# A Nanobody at the Edge of an IPT/TIG Domain

An asparagine sits on a strand of the target, offering a side-chain amide that can both donate and accept hydrogen bonds. Nearby lie an arginine, a tyrosine and a loop of small residues. The target is an IPT/TIG domain-containing protein from a Deltaproteobacteria bacterium, and the binder is a nanobody.

Target sequence: MIRAGVSAMLGIASVTLASCTDDGGPRLHAATPASSVAGGMTVLTGTRLCGESGNCATAGGAVRIGLDDAVQANITMYSDTSAEIRIPTVTPVGPTSIVLTVNEKASNTLAFEILPP

Starting nanobody: QVQLVESGGGLVQAGGSLRLSCAASRRTDGIQEMAWFRQAPGKEREFVAKINWIDGETTYGDSVKGRFTISRDKGKNTVYLQMDSLKPEDTAVYYCAARPVVFDSDSEEQYPYWGQGTQVTVSS

The predicted pose of the binder on its target:
């Protein structure tokens, strides 16, 4: 097994201790656009968005927007390097964050902003 | 892997009602949409209804609109199909399906996960 992977959290932060995995979690690079109204769309780019397998039909990622009371976004296009999401209409206005979780591993936190309507 | 298990099928007289259930097993994180399809003997599989797992929005096939209701219980990872005013034409094997994205298309090839099916027979 590869042990050097403990430091593989460069730019990918796990909020839990990784006991046997050196790198397996998704990483978010950017949202394009980096802001949108509730109900709008954005495209997340990154790596391993469909998990270690790269099989997006079976991976089942979940995208959440917010810190304490995060809401789940719909995924409308999904590949290992990109995910188009629809922002829920109930999402509060203001600065927020996006996290993608796949196979129980969370991405880094990506800054985002919900614009007033 | 996602596993879908249907239940609730059986024999019912025309005009009667049945409720189908489809339980999703563990590894269902990220399911975005669930649907019911049906296949009568000698016919192609037909879209019946779908529900957006996240927001609850529903869509129905024309032949069942007004008679069938799809719903979900997120706490139980279960989708339901309430079938009322059943007709002999509703006789089919009913299949539960799920997918990790929301699409406008109701085509069966857009669903990677399927249950084994449950038989519904409506007698005259």
């Amino acid at each position: 097994m590869i042990r050097a992977g403990v430091s593989a959290m460069l730019g990918i932060a796990s909020v839990t201790l990784a006991s046997c995995t050196d790198d397996g979690g998704p990483r978010l690079h950017a949202a394009t656009p980096a802001s949108s109204v509730a109900g709008g769309m954005t495209v997340l780019t990154g790596t391993r968005l469909c998990g270690e397998s790269g099989n997006c039909a079976t991976a089942g990622g979940a995208v959440r927007i917010g810190l304490d009371d995060a809401v789940q976004a719909n995924i409308t296009m999904y590949s290992d390097t990109s995910a188009e999401i629809r922002i829920p209409t109930v999402t509060p206005v203001g600065p927020t964050s996006i996290v993608l979780t796949v196979n129980e591993k969370a991405s880094n936190t990506l800054a985002f902003e919900i614009l007033p309507p | 892997q996602v596993q879908l298990v249907e239940s609730g099928g059986g024999l019912v007289q025309a005009g009667g009602s049945l409720r189908l259930s489809c339980a999703a097993s563990r590894r269902t994180d990220g399911i975005q949409e669930m649907a019911w399809f049906r296949q009568a003997p000698g016919k192609e599989r037909e879209f019946v209804a779908k529900i957006n797992w996240i927001d609850g929005e529903t869509t129905y096939g024309d032949s069942v609109k007004g008679r069938f209701t799809i719903s979900r219980d997120k706490g139980k990872n279960t989708v339901y199909l309430q079938m009322d005013s059943l007709k002999p034409e509703d006789t089919a094997v009913y299949y539960c399906a799920a997918r990790p994205v929301v699409f406008d298309s109701d085509s069966e090839e857009q669903y990677p996960y399927w249950g084994q099916g449950t038989q519904v027979t409506v007698s005259s």

All structures and binding effects here are computed, not measured. Numbering runs sequentially along each chain and follows no antibody scheme. Substitutions are always in the binder, and each candidate is compared with the template, the best design so far.

## P112A

Problem: The binder's P112, in CDR3, rests against the target's A57. Is P112A favourable or unfavourable for binding?

Solution: It is predicted to be strongly unfavourable, and the template stays. The candidate has no reliable docking position. Proline's ring may supply packing or loop rigidity that this design needs.

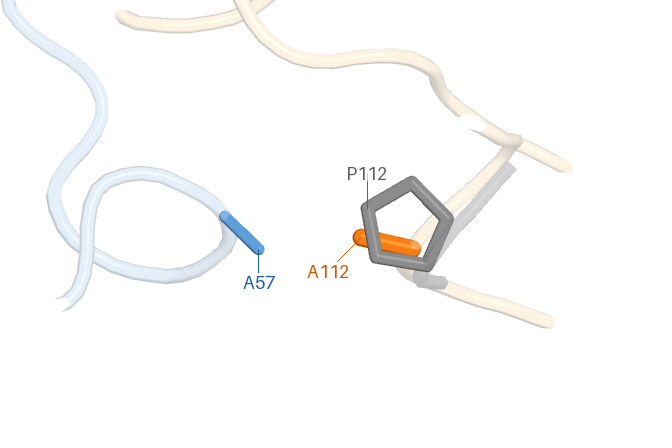
P112A overlaid on the template's pose beside A57, with the old side chain gray, the new one orange and target residues blue. Dashes in these pictures mark polar contacts in a single prediction; only those that persist from model to model count as bonds in the text.

## G30R+P112M

Problem: G30, in CDR1, grazes the target's G60 and G61, while P112 lies against A57. Does G30R+P112M bind more tightly than the template?

Solution: No, predicted binding is much weaker, with no dependable pose. Arginine may crowd the target loop, or losing proline may again matter.

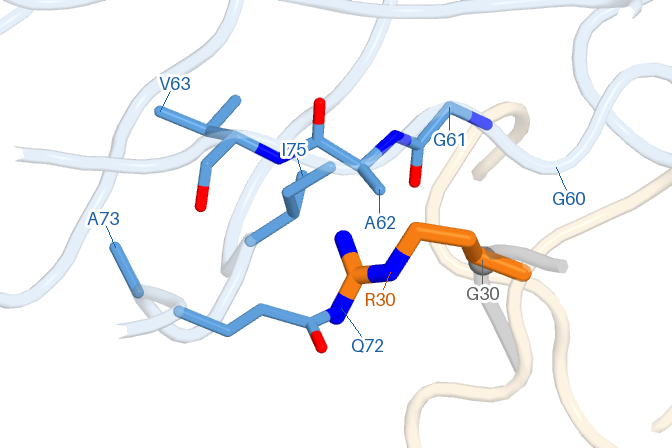
G30R overlaid on the template's pose near target residues G60–V63, Q72, A73 and I75.

## D55E+P100N+F103R

Problem: D55, in CDR2, forms a salt bridge with the target's R86. In CDR3, P100 packs against A57 and F103 brushes T76. Will D55E+P100N+F103R engage the target more strongly?

Solution: Yes, the prediction improves, and this becomes the template. N100 hydrogen-bonds to the backbone of the target's C56 and A59 and packs against Y78. E55 only skims N74, R86 and P88, R103 finds no lasting partner, and the binder's Q32 loses its packing on N74. The new backbone bonds are a plausible benefit, though the three substitutions share the credit.

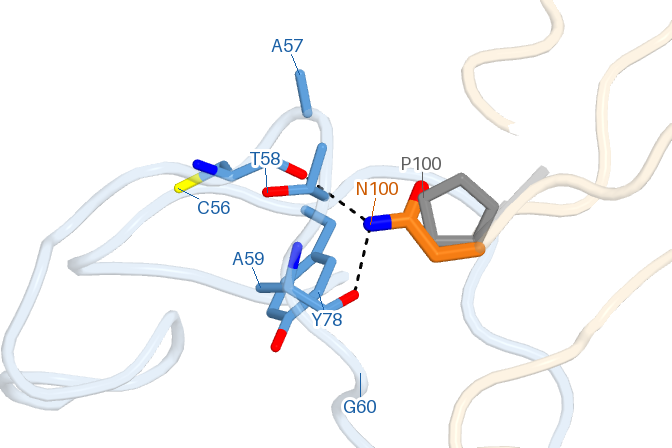
P100N with the target's C56–G60 loop and Y78.

## I54L+Y113A

Problem: I54, in CDR2, lies against the target's Q72 and N74. Y113, in CDR3, packs on T58 and hydrogen-bonds to its backbone. Does I54L+Y113A reduce affinity?

Solution: No, predicted affinity rises, and both substitutions carry forward. L54 covers A73 as well as Q72 and N74, while A113 has no steady contact. The binder's D29 gains a salt bridge to R64, and Q32 packs against and hydrogen-bonds to N74. A better fit along the strand may outweigh the lost tyrosine contacts.

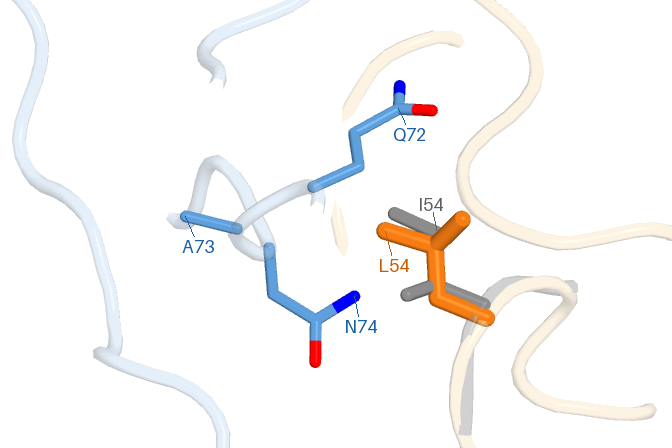
I54L beside the target's Q72, A73 and N74.

## L54I+N100I

Problem: L54 covers the target's Q72–N74, and N100 bonds to the C56 and A59 backbone beside Y78. Does L54I+N100I gain or lose affinity?

Solution: It loses a great deal in the model and is set aside. I54 no longer reaches A73. I100 packs against G60 and Y78, but its hydrocarbon side chain cannot replace the hydrogen bonds, a likely cost. The binder's R27, Q32 and P112 also lose contacts with N103, N74 and A57, respectively.

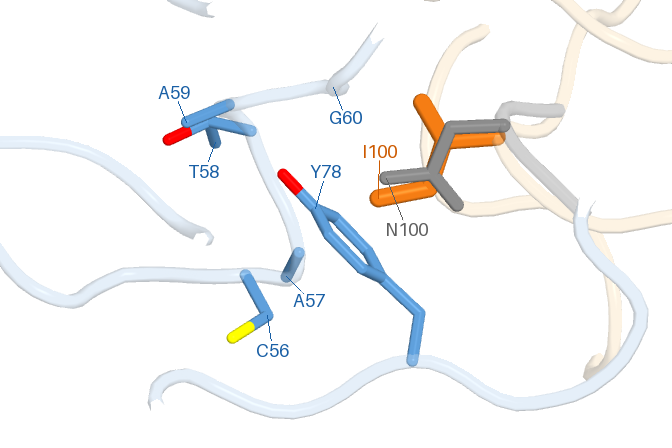
N100I with the target's C56–G60 loop and Y78.

## R103Q+D106N

Problem: Neither R103 nor D106, both in the binder's CDR3, touches the target consistently. Should R103Q+D106N go into the affinity-maturation round?

Solution: Yes, it is predicted to boost binding and becomes the template. Q103 lightly touches the target's T76, and N106 has no steady partner. The binder's R27 loses its hydrogen bond to N103, and D29 its salt bridge to R64. These contacts do not explain the gain.

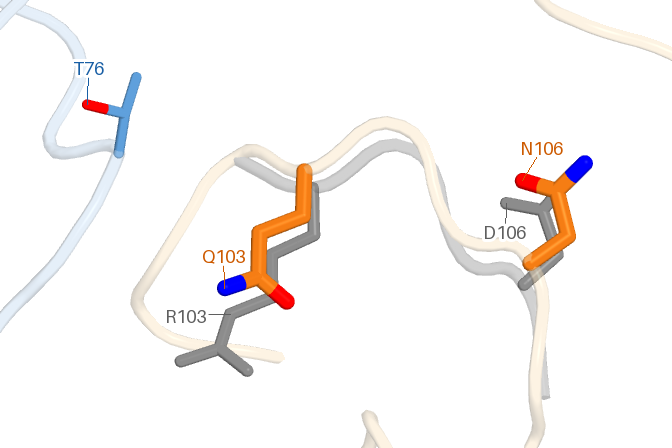
R103Q+D106N with the target's T76.

## D29L+V102D

Problem: D29, in CDR1, skims the target's G60–A62 and Q72. V102, in CDR3, packs against N74 and pairs backbone to backbone with I75. Is D29L+V102D favourable or unfavourable?

Solution: It is computed to be very unfavourable, so the template stands. L29 only grazes G60. D102 keeps the backbone bond and gains a salt bridge with R86, but stops packing on N74, which now hydrogen-bonds to E55 instead of Q32. The salt bridge may not repay the cost of putting a charge where valine fitted, though L29 could contribute.

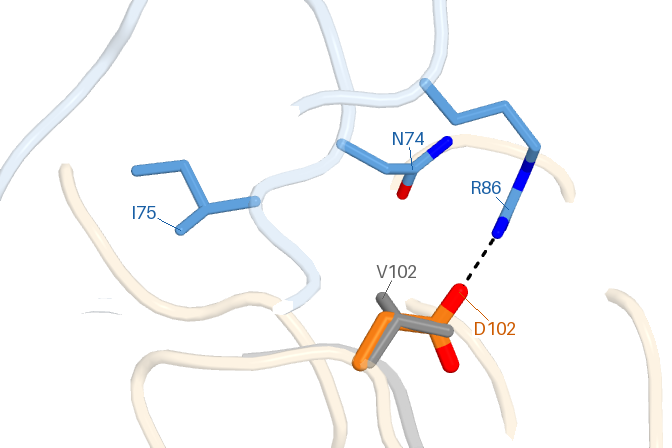
V102D with the target's N74, I75 and R86.

## L54H

Problem: In the current template, L54 rests on the target's Q72 and N74. Does the L54H candidate bind more tightly?

Solution: No, modelled binding is weaker, and leucine stays. H54 packs only against Q72, and N74 again trades Q32 for E55. The flat, polar ring probably covers this surface less well.

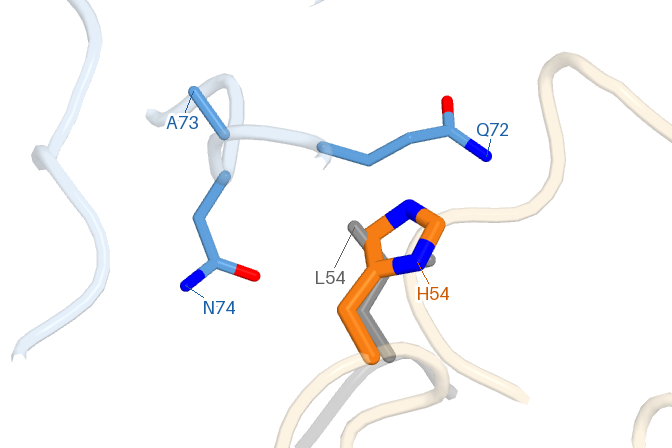
L54H beside the target's Q72, A73 and N74.

## N100Y

Problem: N100 hydrogen-bonds to the target's C56 and A59 backbone and lies against Y78. Will N100Y engage the target more strongly?

Solution: No, less strongly in the prediction. Y100 packs against A57, T58 and G60 but makes neither backbone bond. The binder's D29 regains R64 and V101 packs on Y78, yet these additions apparently cannot replace the small amide's bonds.

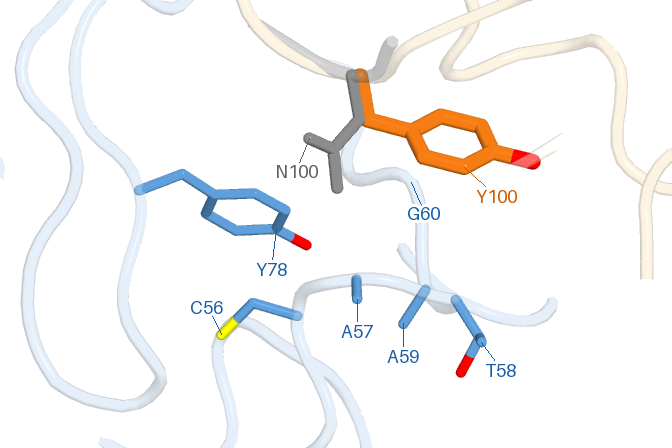
N100Y with the target's C56–G60 loop and Y78.

## N100R

Problem: The template keeps N100, bonded to the backbone of the target loop. Does N100R reduce affinity?

Solution: Yes, predicted affinity drops sharply, and the complex cannot be placed with confidence. Arginine can donate hydrogen bonds, but is probably too long to make them from here.

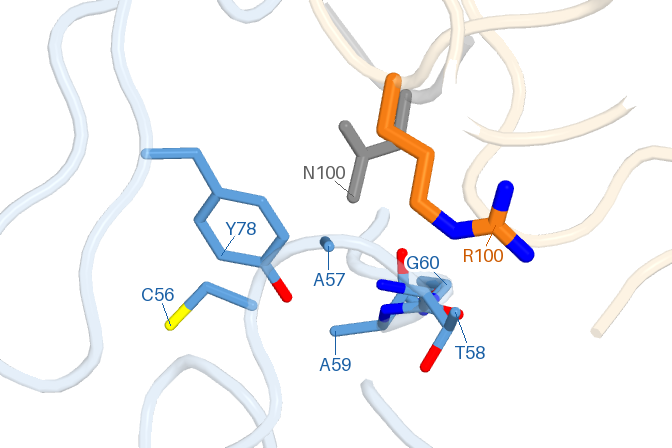
N100R overlaid on the template's pose beside the target's C56–G60 and Y78.

## G30Y+Q32Y+P112Y

Problem: G30 brushes the target's G60 and G61, and P112 meets A57. Q32, in CDR1, packs against N74 and I75, hydrogen-bonding to N74 and the I75 backbone. Does G30Y+Q32Y+P112Y gain or lose affinity?

Solution: It loses heavily in the prediction, and no trustworthy pose emerges. Three bulky rings may crowd the interface, but none can be singled out.

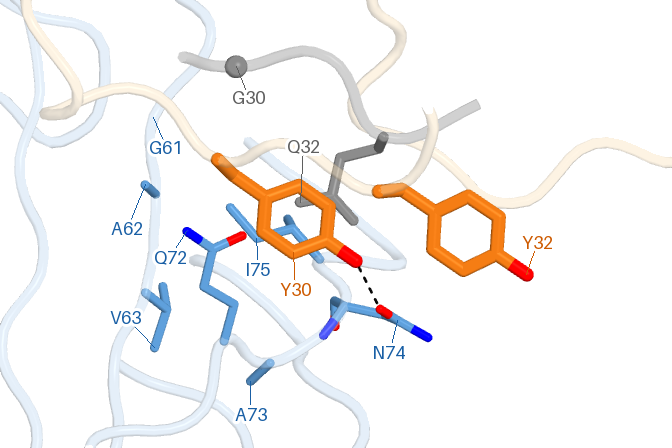
G30Y and Q32Y with the target's G61–V63 and Q72–I75.

## N52R+L54I

Problem: N52, in CDR2, hydrogen-bonds to the target's N74, and L54 covers Q72 and N74. Should N52R+L54I go into the maturation round?

Solution: No, it is predicted to undermine binding badly. I54 packs along Q72–N74, but R52 brings a positive charge close to the target's R86. The binder's E55 loses its salt bridge to R86 and replaces Q32 in bonding to N74. Repulsion is a likely cause, despite added contacts from R27 and V101.

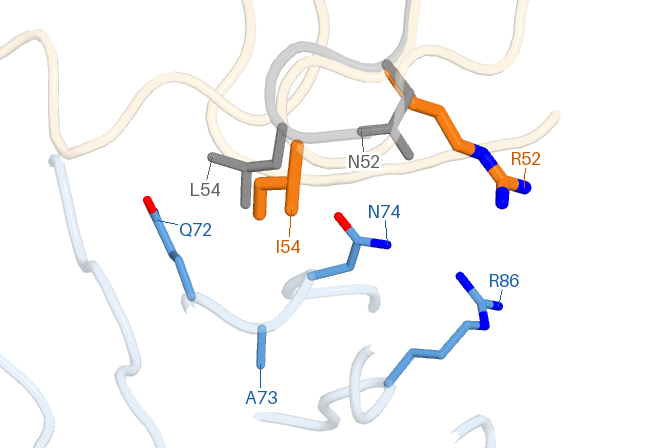
N52R+L54I with the target's Q72–N74 and R86.

## G30S+Q32N+N100R

Problem: G30 skims the target's G60 and G61, Q32 holds N74 and I75, and N100 bonds to C56 and A59. Is G30S+Q32N+N100R favourable or unfavourable?

Solution: The model finds it highly unfavourable and leaves the docking uncertain. N100R does similar damage alone, so this says little about the other two substitutions.

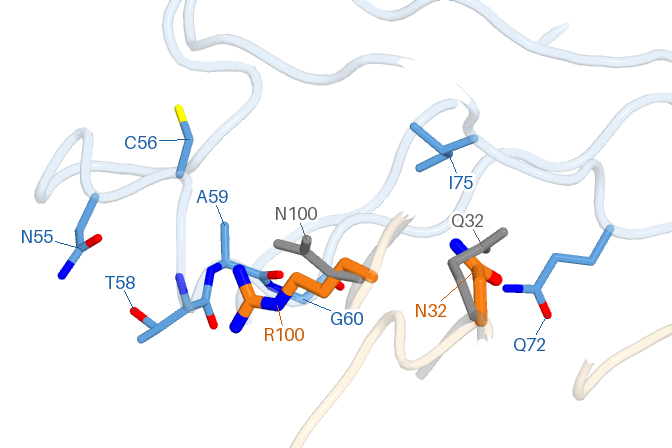
Q32N and N100R overlaid on the template's pose near target residues including C56, A59, Q72 and I75.

## Q32N+E33D+L54I

Problem: Q32 bonds to the target's N74 and I75, its CDR1 neighbour E33 has no steady contact, and L54 rests on Q72 and N74. Does Q32N+E33D+L54I bind more tightly?

Solution: No, binding is predicted to be far weaker, with no convincing pose. The shorter amide at 32 may fall short of the strand, though it is not tested alone.

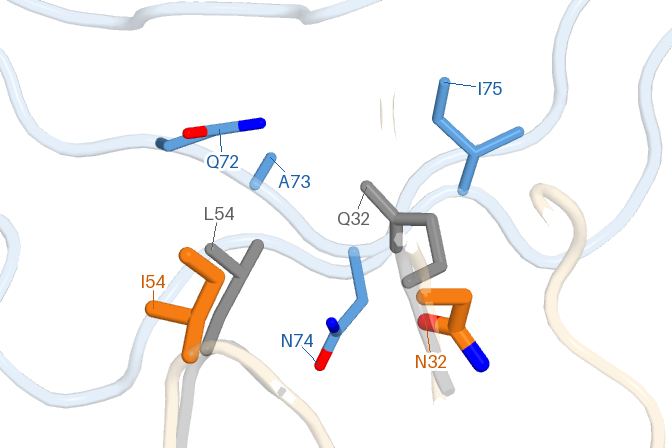
Q32N and L54I overlaid on the template's pose beside the target's Q72–I75.

## N100G+Q103F+A113Y

Problem: N100 bonds to the target loop, Q103 brushes T76, and A113 has no regular partner. Will N100G+Q103F+A113Y engage the target more strongly?

Solution: No, far less strongly in the model, which cannot settle on a pose. F103 and Y113 both occur in the starting design, so suspicion falls on glycine, which removes the amide and may loosen CDR3.

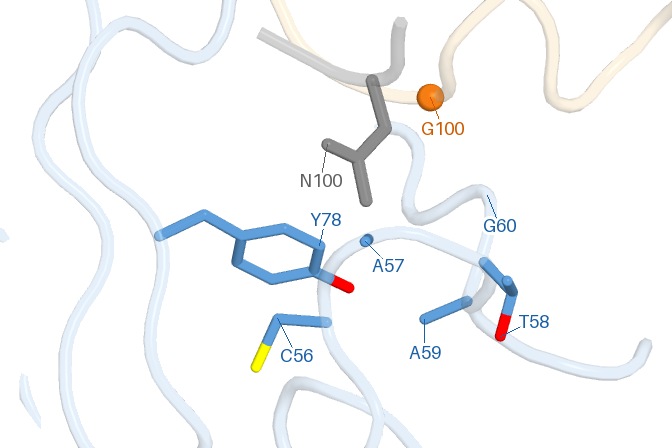
N100G with the target's C56–G60 loop and Y78.

## P112A on the current template

Problem: P112 still rests against the target's A57, now with A113 beside it and N100 in the same loop. Does P112A reduce affinity here?

Solution: No, predicted affinity increases, and the substitution is kept. A112 only grazes A57 and T58, while the binder's Q103 gains a hydrogen bond to the T76 backbone. The same substitution is very costly in the starting design. Perhaps N100 now secures CDR3, making proline dispensable.

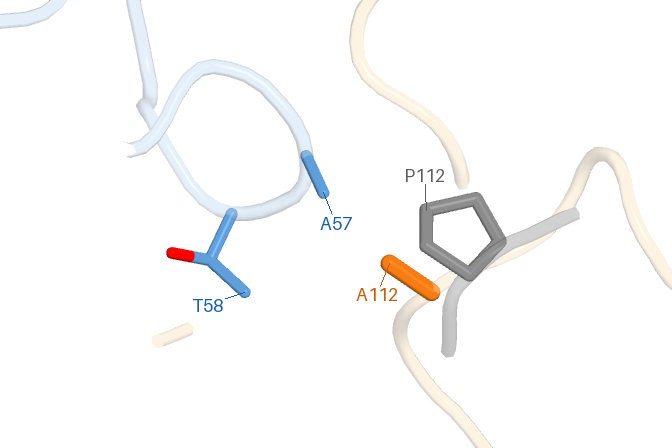
P112A beside the target's A57 and T58.

## What the target wants

This last candidate is the best overall, with a confidently modelled interface and far better predicted binding than the start. It carries I54L+D55E+P100N+F103Q+D106N+P112A+Y113A.

Final nanobody: QVQLVESGGGLVQAGGSLRLSCAASRRTDGIQEMAWFRQAPGKEREFVAKINWLEGETTYGDSVKGRFTISRDKGKNTVYLQMDSLKPEDTAVYYCAARNVVQDSNSEEQYAAWGQGTQVTVSS

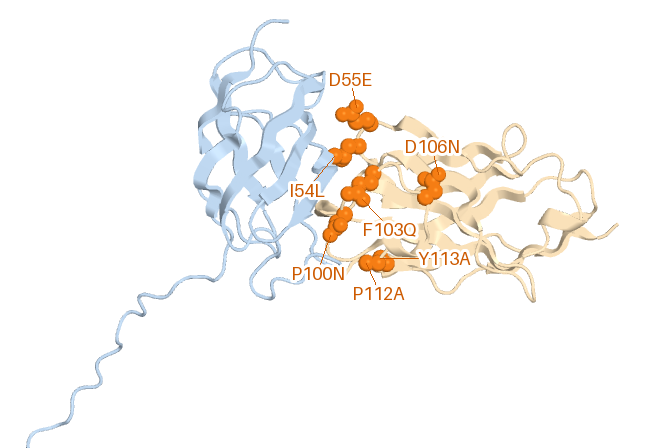
The final complex, with the target pale blue, the binder pale orange and side chains that differ from the start as orange spheres.

The predictions favour a binder that surrounds the target's N74 and bonds to the nearby backbone. The binder's Q32 and N52 offer amides to N74, with Q32 also reaching the A73 and I75 backbone. L54 and V102 cover N74 with aliphatic side chains, V101 packs against I75, and V102 pairs with the I75 backbone. Support for Q32, N52 and V102 is less direct, since they change only alongside other substitutions.

At binder position 100, the models prefer asparagine, compact and polar enough to bond to the C56 and A59 backbone while resting on Y78. Q103 adds a backbone bond at T76. Alanine suits 112 and 113 in this setting, though the preference at 112 depends on the rest of the design.

The predictions argue against long or aromatic side chains at 100 and histidine at 54. More tentatively, they discourage bulk at 30 and 32, a shorter amide at 32, aspartate at 102, and a positive charge at 52, close to the target's R86.